# Mutational trials of an antibody Fv against the bacterial molybdopterin synthase sulfur carrier subunit

Target, molybdopterin synthase sulfur carrier subunit: MPIKIEIPTPMREITAGASHVTVTGSTVKEALADLVRQYPAIEVKLFNDGKLRQYINIFLNDEDIRYLDDLDTQVKDGELVALIPAVSGG

Starting antibody Fv (VH and VL), the first incumbent: VH: EVQLQQSGAELVKPGASVKLSCTASGFYSRYDSAHWVKQRPEQGLEWIGRIQLFTGRTKYDPKFQGKATITADTSSNSAYLQLSSLTSEDTAVYYCSRGPGAHSLQYWGQGTLVTVSA VL: DIQMTQSPSSLSASLGGKVTITCKASQDVDDYLAWYQHKPGKGPRLLIHYASYLHPGIPSRFSGSGSGRDYSFSISNLEPEDIATYYCLQDSKSSTFGGGTKLEIK

Computed backbone of the complex, before any changes:
Amino acid sequence: MPIKIEIPTPMREITAGASHVTVTGSTVKEALADLVRQYPAIEVKLFNDGKLRQYINIFLNDEDIRYLDDLDTQVKDGELVALIPAVSGG
Amino acid sequence: EVQLQQSGAELVKPGASVKLSCTASGFYSRYDSAHWVKQRPEQGLEWIGRIQLFTGRTKYDPKFQGKATITADTSSNSAYLQLSSLTSEDTAVYYCSRGPGAHSLQYWGQGTLVTVSA
Amino acid sequence: DIQMTQSPSSLSASLGGKVTITCKASQDVDDYLAWYQHKPGKGPRLLIHYASYLHPGIPSRFSGSGSGRDYSFSISNLEPEDIATYYCLQDSKSSTFGGGTKLEIK
């Protein structure tokens, strides 16, 4: 089930320069877990104590998952999950 | 740092329309939303609605549907609030805010006073 | 439609003291609850988001807690600059402000 995760520029060293990573999963949570499996070093950038860091916004096909089912939001083949860190004051 | 500059105060007649602007300087994301918030004299803050800048998708508080129209112009890094069929109830300070996702209500403009007077 | 009930509507407290403000939502807002400080002539200032997380640059004497429908906000070690009106905001699918709490320091 090919899902793509768009990697924010500051994290792309961890993904070997890739701007997008192909993952599997049926939910956003599972897609992120597969990203972490492929690139374990990204885990500390996304999670603290098993919880998504509060400054990370996640969009599914340009829709904020907050308006859907958060990490339990279902995902399908060909969909894009974007990771968007908040920029506080620049 | 992101800074929001709102258009100047407006003195308008009942029945007219007005269009307020909110322009951001600095960086913005395609995932930014802009919000508009109303505060009548001696009253609290009321959320009017939002627009996601890249997609143009809007959401309004039901109380403002038909009254408010929120638009954006990404080329000028601006969001707009149009208020129609003005009455004395529309006399208020109007604030804009911006940011991505759950952080879209973190940067705020200075407010624009609209006064509706015969 | 989500209603936010903020209590109290006004407070008077002493310098160095502590105050607590509450907001109750008409339904679960999944911790998408923020707290704002608002002073006349300025835009609102974000203090707390996701119920309990300090916005960068906000002093730790501001705190938030709660979940589900019931949320609290506290200011400890009150300073003169804390004179303001404070609002909760639910920001789950739509946005709704609480009615506000005017804080005065005597």

Every structure and outcome below was computed: the labels rest on how a structure prediction model rated each interface, not on a laboratory measurement. Residues are numbered sequentially along each chain; H: and L: mark the binder's heavy and light chains.

## Trial 1: H:P100G, H:H103I and L:S92T

Together, H:P100G, H:H103I and L:S92T were predicted to be strongly deleterious, and the incumbent was retained. In CDR-H3, H:His103 had packed on target Tyr55 and Ala86 and hydrogen-bonded to Asn57, while H:Pro100 made only slight contacts. L:Ser92 in CDR-L3 was similarly peripheral. The variant's pose was too uncertain to read new contacts. Isoleucine cannot replace the histidine's side-chain hydrogen bond, which may have contributed, but the three mutations were not separated.

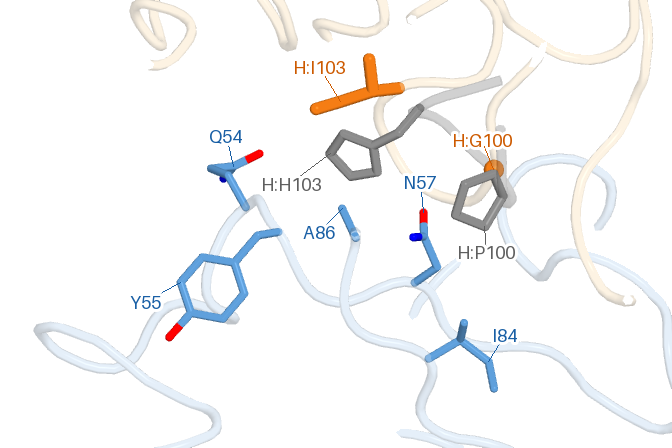
Close-up of H:H103I and H:P100G laid onto the earlier design's pose, with the old side chains gray, the new ones orange and target residues Gln54, Tyr55, Asn57, Ile84 and Ala86 blue. Here and below, any dashes link polar atoms that lie close in one sampled model; the text counts only contacts that most of the models share.

## Trial 2: H:Q52K, H:A102S and H:H103I

The combination of H:Q52K, H:A102S and H:H103I was also predicted to be strongly deleterious, so it was not carried forward. The side chain of H:Gln52, in CDR-H2, had hydrogen-bonded to the backbone of target Asp62. H:Ala102 had used its own backbone to hydrogen-bond to Asn57, beside the H:His103 contacts. No reliable pose was obtained for the variant. Losing the polar histidine is again a possible cause, though the contacts cannot apportion the blame.

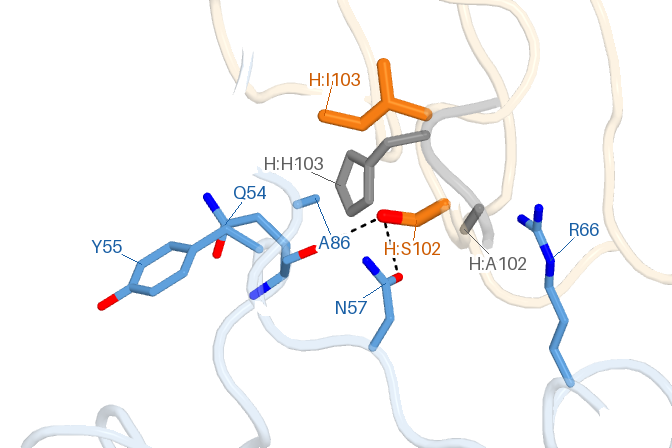
Close-up of H:A102S and H:H103I near target residues Gln54, Tyr55, Asn57, Arg66 and Ala86.

## Trial 3: H:R50K, H:P100A and H:H103W

H:R50K, H:P100A and H:H103W were jointly predicted to be strongly deleterious; the incumbent stood. H:Arg50, in CDR-H2, had packed on target Tyr67 and hydrogen-bonded to it. The substitution to lysine kept the positive charge, and tryptophan kept an aromatic ring at position 103. The modelled pose was not dependable enough to show what replaced the old contacts. Tryptophan is much larger than histidine and may have fitted poorly, but this remains untested in isolation.

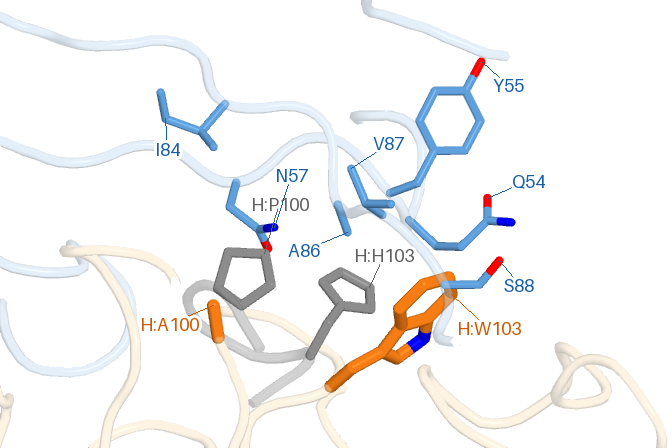
Close-up of H:H103W and H:P100A near target residues Gln54, Tyr55, Asn57, Ile84, Ala86, Val87 and Ser88.

## Trial 4: H:Y31L, L:Y32L and L:Y53H

With H:Y31L, L:Y32L and L:Y53H, the design was predicted to be strongly deleterious relative to the incumbent, which was kept. H:Tyr31, in CDR-H1, had packed on target Phe59, Asp62, Ala82 and Ile84 and hydrogen-bonded to Glu6. L:Tyr32 in CDR-L1 had packed on Arg66 and hydrogen-bonded to Asp70; L:Tyr53 in CDR-L2 had packed on Gln54. The variant's own contacts could not be determined with confidence. Both leucines removed an aromatic ring and a hydroxyl, a plausible but unseparated cause.

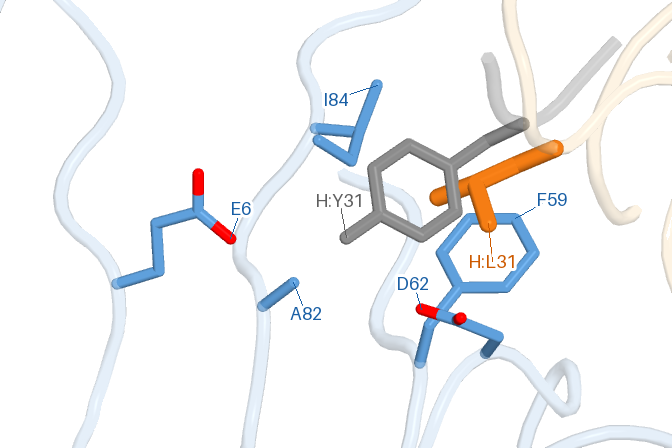
Close-up of H:Y31L near target residues Glu6, Phe59, Asp62, Ala82 and Ile84.

## Trial 5: L:D91T

The single mutation L:D91T was predicted to be strongly deleterious, leaving the incumbent in place. L:Asp91, in CDR-L3, had formed a salt bridge with target Arg66 as well as a hydrogen bond to it through the binder's backbone. The variant gave no trustworthy pose. Threonine carries no negative charge to pair with Arg66, which probably explains much of the predicted loss.

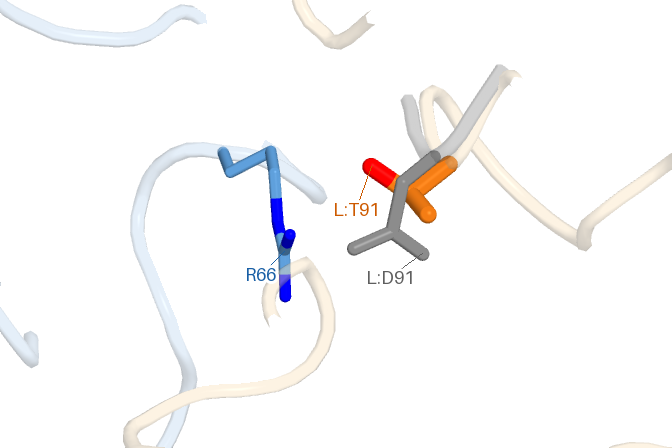
Close-up of L:D91T laid onto the earlier design's pose, near target residue Arg66.

## Trial 6: H:G101N

H:G101N was predicted to be deleterious, and the incumbent went forward unaltered. H:Gly101 sits in CDR-H3, where its backbone had hydrogen-bonded to target Arg66. Whether the variant kept that bond is unknown, because its pose was uncertain. Asparagine adds a side chain where glycine has none, so crowding is a reasonable inference.

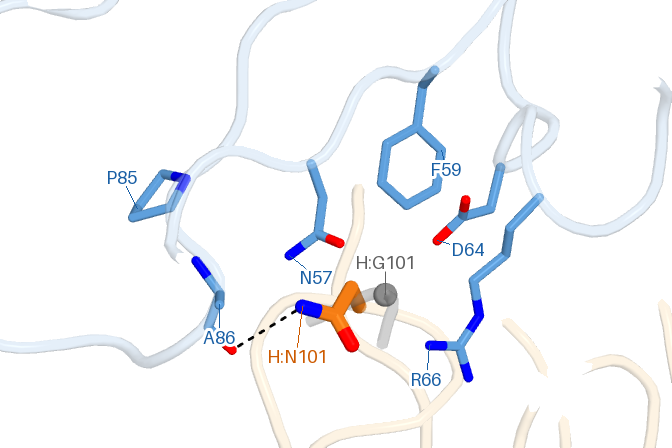
Close-up of H:G101N near target residues Asn57, Phe59, Asp64, Arg66, Pro85 and Ala86.

## Trial 7: L:P56L

L:P56L was predicted to be neutral, and the incumbent was not replaced. At this CDR-L2 position, proline had touched target Ser88 only lightly, and leucine did the same. A residue so marginal to the interface probably offers little to gain or lose from a modest change in hydrophobic shape.

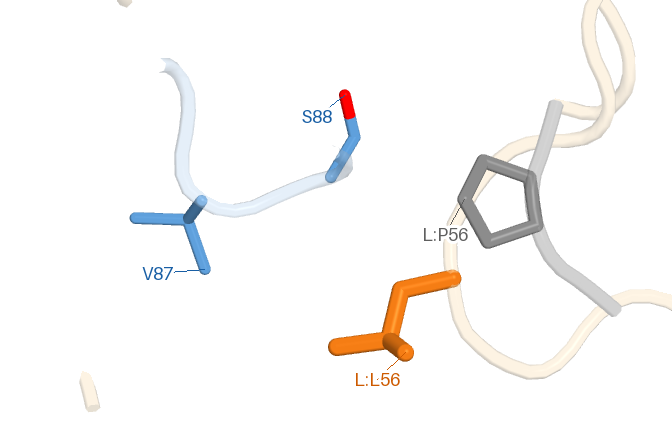
Close-up of L:P56L near target residues Val87 and Ser88.

## Trial 8: H:Y31W

For H:Y31W, the predicted effect was neutral, so the incumbent kept H:Tyr31. Tryptophan maintained packing on target Phe59, Ala82 and Ile84 but gave up the hydrogen bond to Glu6 and the contact with Asp62. Its large aromatic surface may have compensated for those losses.

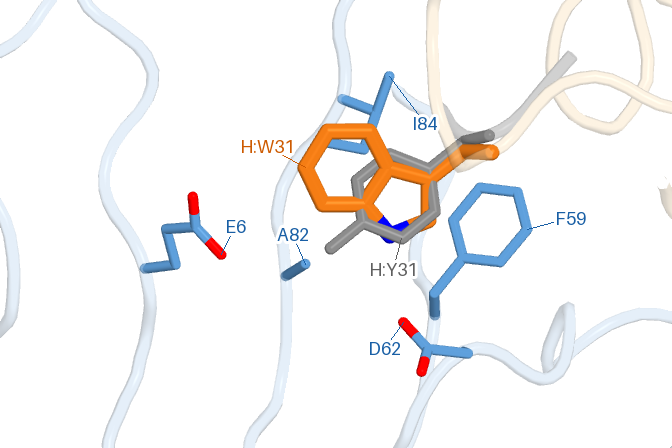
Close-up of H:Y31W near target residues Glu6, Phe59, Asp62, Ala82 and Ile84.

## Trial 9: H:R50I

H:R50I was predicted to be deleterious and was not adopted. Isoleucine still packed on target Tyr67, but the arginine's hydrogen bond to that residue was gone. The pose also shifted. H:Arg57 and H:Lys59 gained packing on Tyr67, and L:Tyr53 on Tyr55, while H:Gly101 lost its backbone hydrogen bond to Arg66 and H:His103 its packing on Tyr55. Isoleucine's lack of polarity may have favored this rearrangement, although the contacts do not single out one decisive loss.

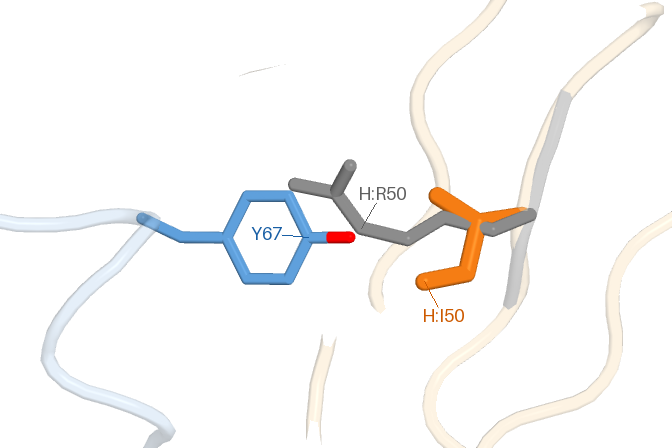
Close-up of H:R50I with the old binder laid onto the new pose, near target residue Tyr67.

## Trial 10: H:Y31Q, H:R50K and H:Y107F

H:Y31Q, H:R50K and H:Y107F together were predicted to be strongly deleterious, and the incumbent remained. H:Tyr31 and H:Arg50 had made the contacts described above, and H:Tyr107, in CDR-H3, had packed on target Ser88. The variant's interface was not confidently modelled. Glutamine can hydrogen-bond but has no aromatic ring to cover Phe59 and Ile84, one possible reason among three simultaneous changes.

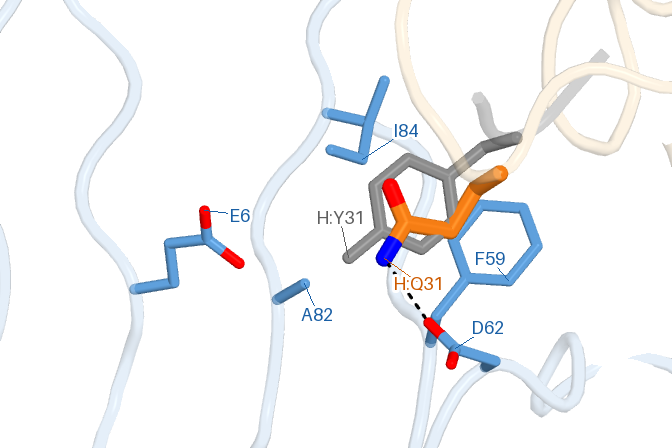
Close-up of H:Y31Q near target residues Glu6, Phe59, Asp62, Ala82 and Ile84.

## Trial 11: H:S33Y, H:A102K and L:S92T

The set H:S33Y, H:A102K and L:S92T was predicted to be beneficial and became the new incumbent. H:Ser33, in CDR-H1, had made no steady contact; H:Tyr33 packed on target Asp64 and Tyr67 and hydrogen-bonded to Glu63 and to the backbone of Asp64. H:Lys102 kept the backbone hydrogen bond to Asn57, while its side chain added hydrogen bonds to the backbones of Gln54 and Ile56. L:Thr92 touched the target as lightly as serine had. The hydrogen bonds of H:Arg50 to Tyr67 and H:His103 to Asn57 disappeared. The longer, polar side chains at 33 and 102 probably outweighed these losses, but their shares are unresolved.

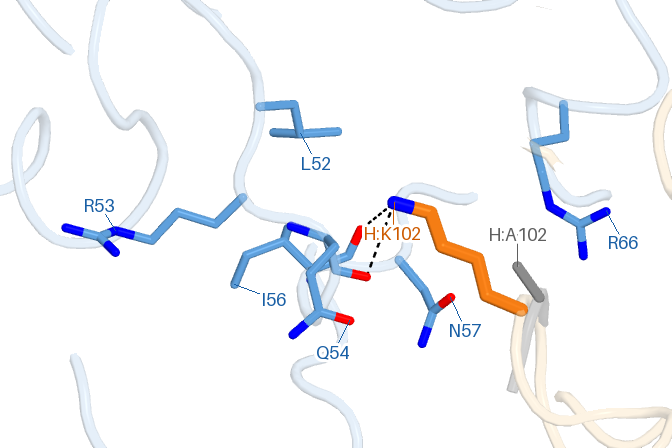
Close-up of H:A102K near target residues Leu52, Arg53, Gln54, Ile56, Asn57 and Arg66.

## Trial 12: H:R30N

H:R30N was predicted to be deleterious against the new incumbent, which was retained. H:Arg30, in CDR-H1, had formed a salt bridge with target Asp62; asparagine made no steady contact. H:Lys102 and H:His103 picked up other contacts, including with Gln54, but H:Arg57 lost a hydrogen bond to the backbone of Asn61. The missing positive charge opposite Asp62 is the likeliest explanation.

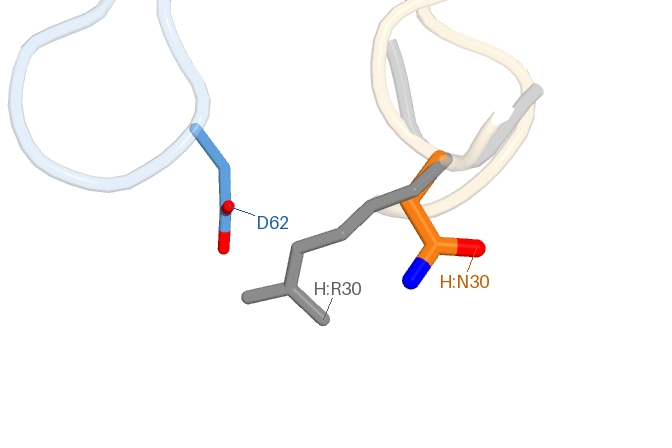
Close-up of H:R30N near target residue Asp62.

## Trial 13: H:Y31R

The outcome for H:Y31R was predicted to be deleterious, so H:Tyr31 stayed in the incumbent. Arginine gained salt bridges with target Glu6 and Asp62 and still packed on Phe59, but it lost the tyrosine's packing on Ile84. Here the added charge pairs apparently did not make up for a missing aromatic ring on a partly hydrophobic surface.

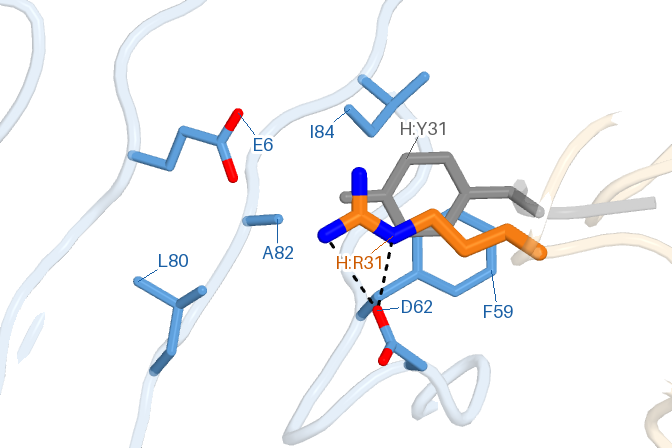
Close-up of H:Y31R near target residues Glu6, Phe59, Asp62, Leu80, Ala82 and Ile84.

## Trial 14: H:P100I

H:P100I was predicted to be beneficial and was carried forward as the new incumbent. Proline had made no steady contact at this CDR-H3 position, whereas isoleucine packed on target Phe59. Around it, H:Tyr31 gained packing on Asp62, and H:Lys102 exchanged some contacts for others, now reaching the backbone of Arg53. The extra hydrophobic contact with Phe59 plausibly accounts for the gain.

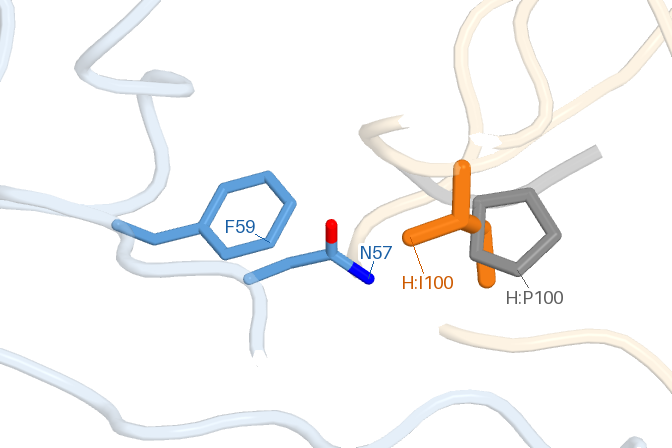
Close-up of H:P100I near target residues Asn57 and Phe59.

## Trial 15: H:Q52S, L:Y53T and L:H55Q

Combining H:Q52S, L:Y53T and L:H55Q was predicted to be deleterious, and the incumbent was kept. H:Ser52 lost the hydrogen bond to the backbone of target Asp62. L:Thr53 traded packing on Gln54 for a hydrogen bond to it, and L:55, also in CDR-L2, made no steady contact before or after. Serine's shorter side chain may have been unable to reach Asp62, though the effect of L:Y53T was not isolated.

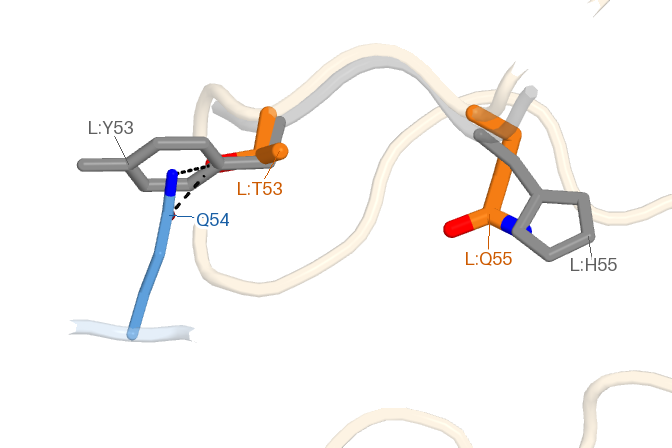
Close-up of L:Y53T and L:H55Q near target residue Gln54.

## Trial 16: H:Q52K, H:H103I and L:Y53T

H:Q52K, H:H103I and L:Y53T were together predicted to be strongly deleterious; the incumbent was unchanged. H:Lys52 preserved the hydrogen bond to the backbone of target Asp62, and L:Thr53 again replaced packing on Gln54 with a hydrogen bond. H:Ile103, however, lost the histidine's packing on Ala86, and the salt bridge between L:Asp31 and Lys51 vanished. H:Ser104 gained hydrogen bonds to Arg66 and Tyr67. The lost contacts may have outweighed these gains, but no single mutation can be held responsible.

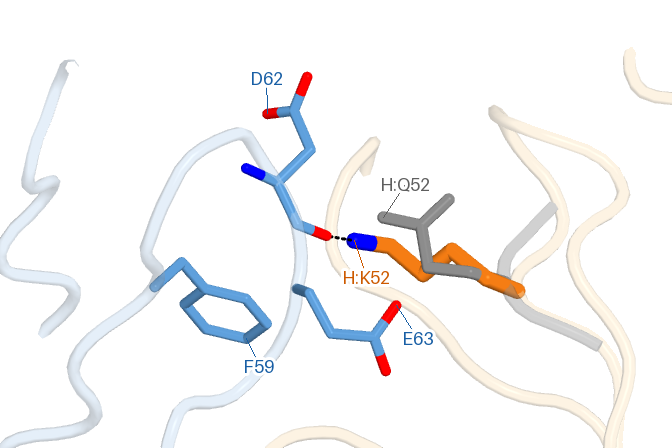
Close-up of H:Q52K near target residues Phe59, Asp62 and Glu63.

## Overall best design

The incumbent from the H:P100I trial was the overall best, predicted to be far better than the starting design. It carried H:S33Y, H:P100I, H:A102K and L:S92T.

Best design: VH: EVQLQQSGAELVKPGASVKLSCTASGFYSRYDYAHWVKQRPEQGLEWIGRIQLFTGRTKYDPKFQGKATITADTSSNSAYLQLSSLTSEDTAVYYCSRGIGKHSLQYWGQGTLVTVSA VL: DIQMTQSPSSLSASLGGKVTITCKASQDVDDYLAWYQHKPGKGPRLLIHYASYLHPGIPSRFSGSGSGRDYSFSISNLEPEDIATYYCLQDTKSSTFGGGTKLEIK

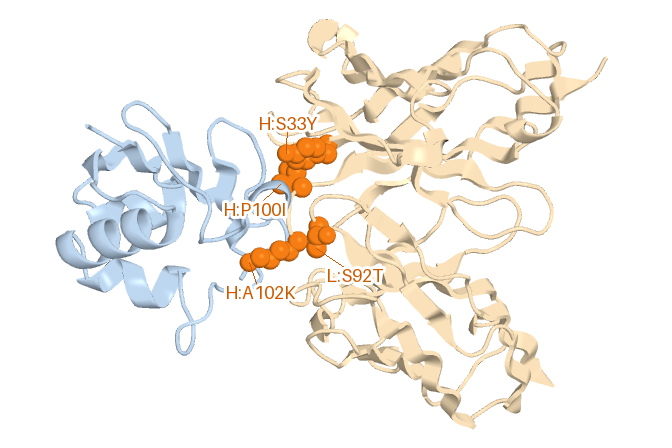
The whole final complex, with the target pale blue, the binder pale orange and the side chains that differ from the start shown as orange spheres.

## What this target wants from a binder

The predictions favor matching charge on both chains. H:Arg30 should stay positive opposite target Asp62, and L:Asp91 should stay negative opposite Arg66; each single replacement that removed the charge was predicted to be deleterious.

Position H:31 favors an aromatic side chain over Phe59 and Ile84. Tyrosine and tryptophan were predicted to be equivalent, arginine was worse, and leucine and glutamine appeared only in losing combinations. At H:100, isoleucine was favored for its packing on Phe59; glycine and alanine were tried only within losing groups.

Tyrosine at H:33 and lysine at H:102 are promising for polar contacts with Glu63, Asp64 and the backbone around Gln54 to Asn57, although they were tested together. H:Gly101 is best left without a side chain. H:Arg50 is also best kept, but its hydrogen bond to Tyr67 cannot be the whole reason, since that bond was absent from the improved designs.

Some advice is weaker. H:His103 and L:Tyr53 are sensibly retained, as their replacements appeared only in losing combinations. At H:52, a side chain able to reach the backbone of Asp62 seems preferable, but lysine did so within a losing group. L:56 tolerated a hydrophobic swap and offers little leverage. Above all, the predictions advise against giving up aromatic packing at H:31 for charge, or either of the tested charge pairs for a neutral side chain.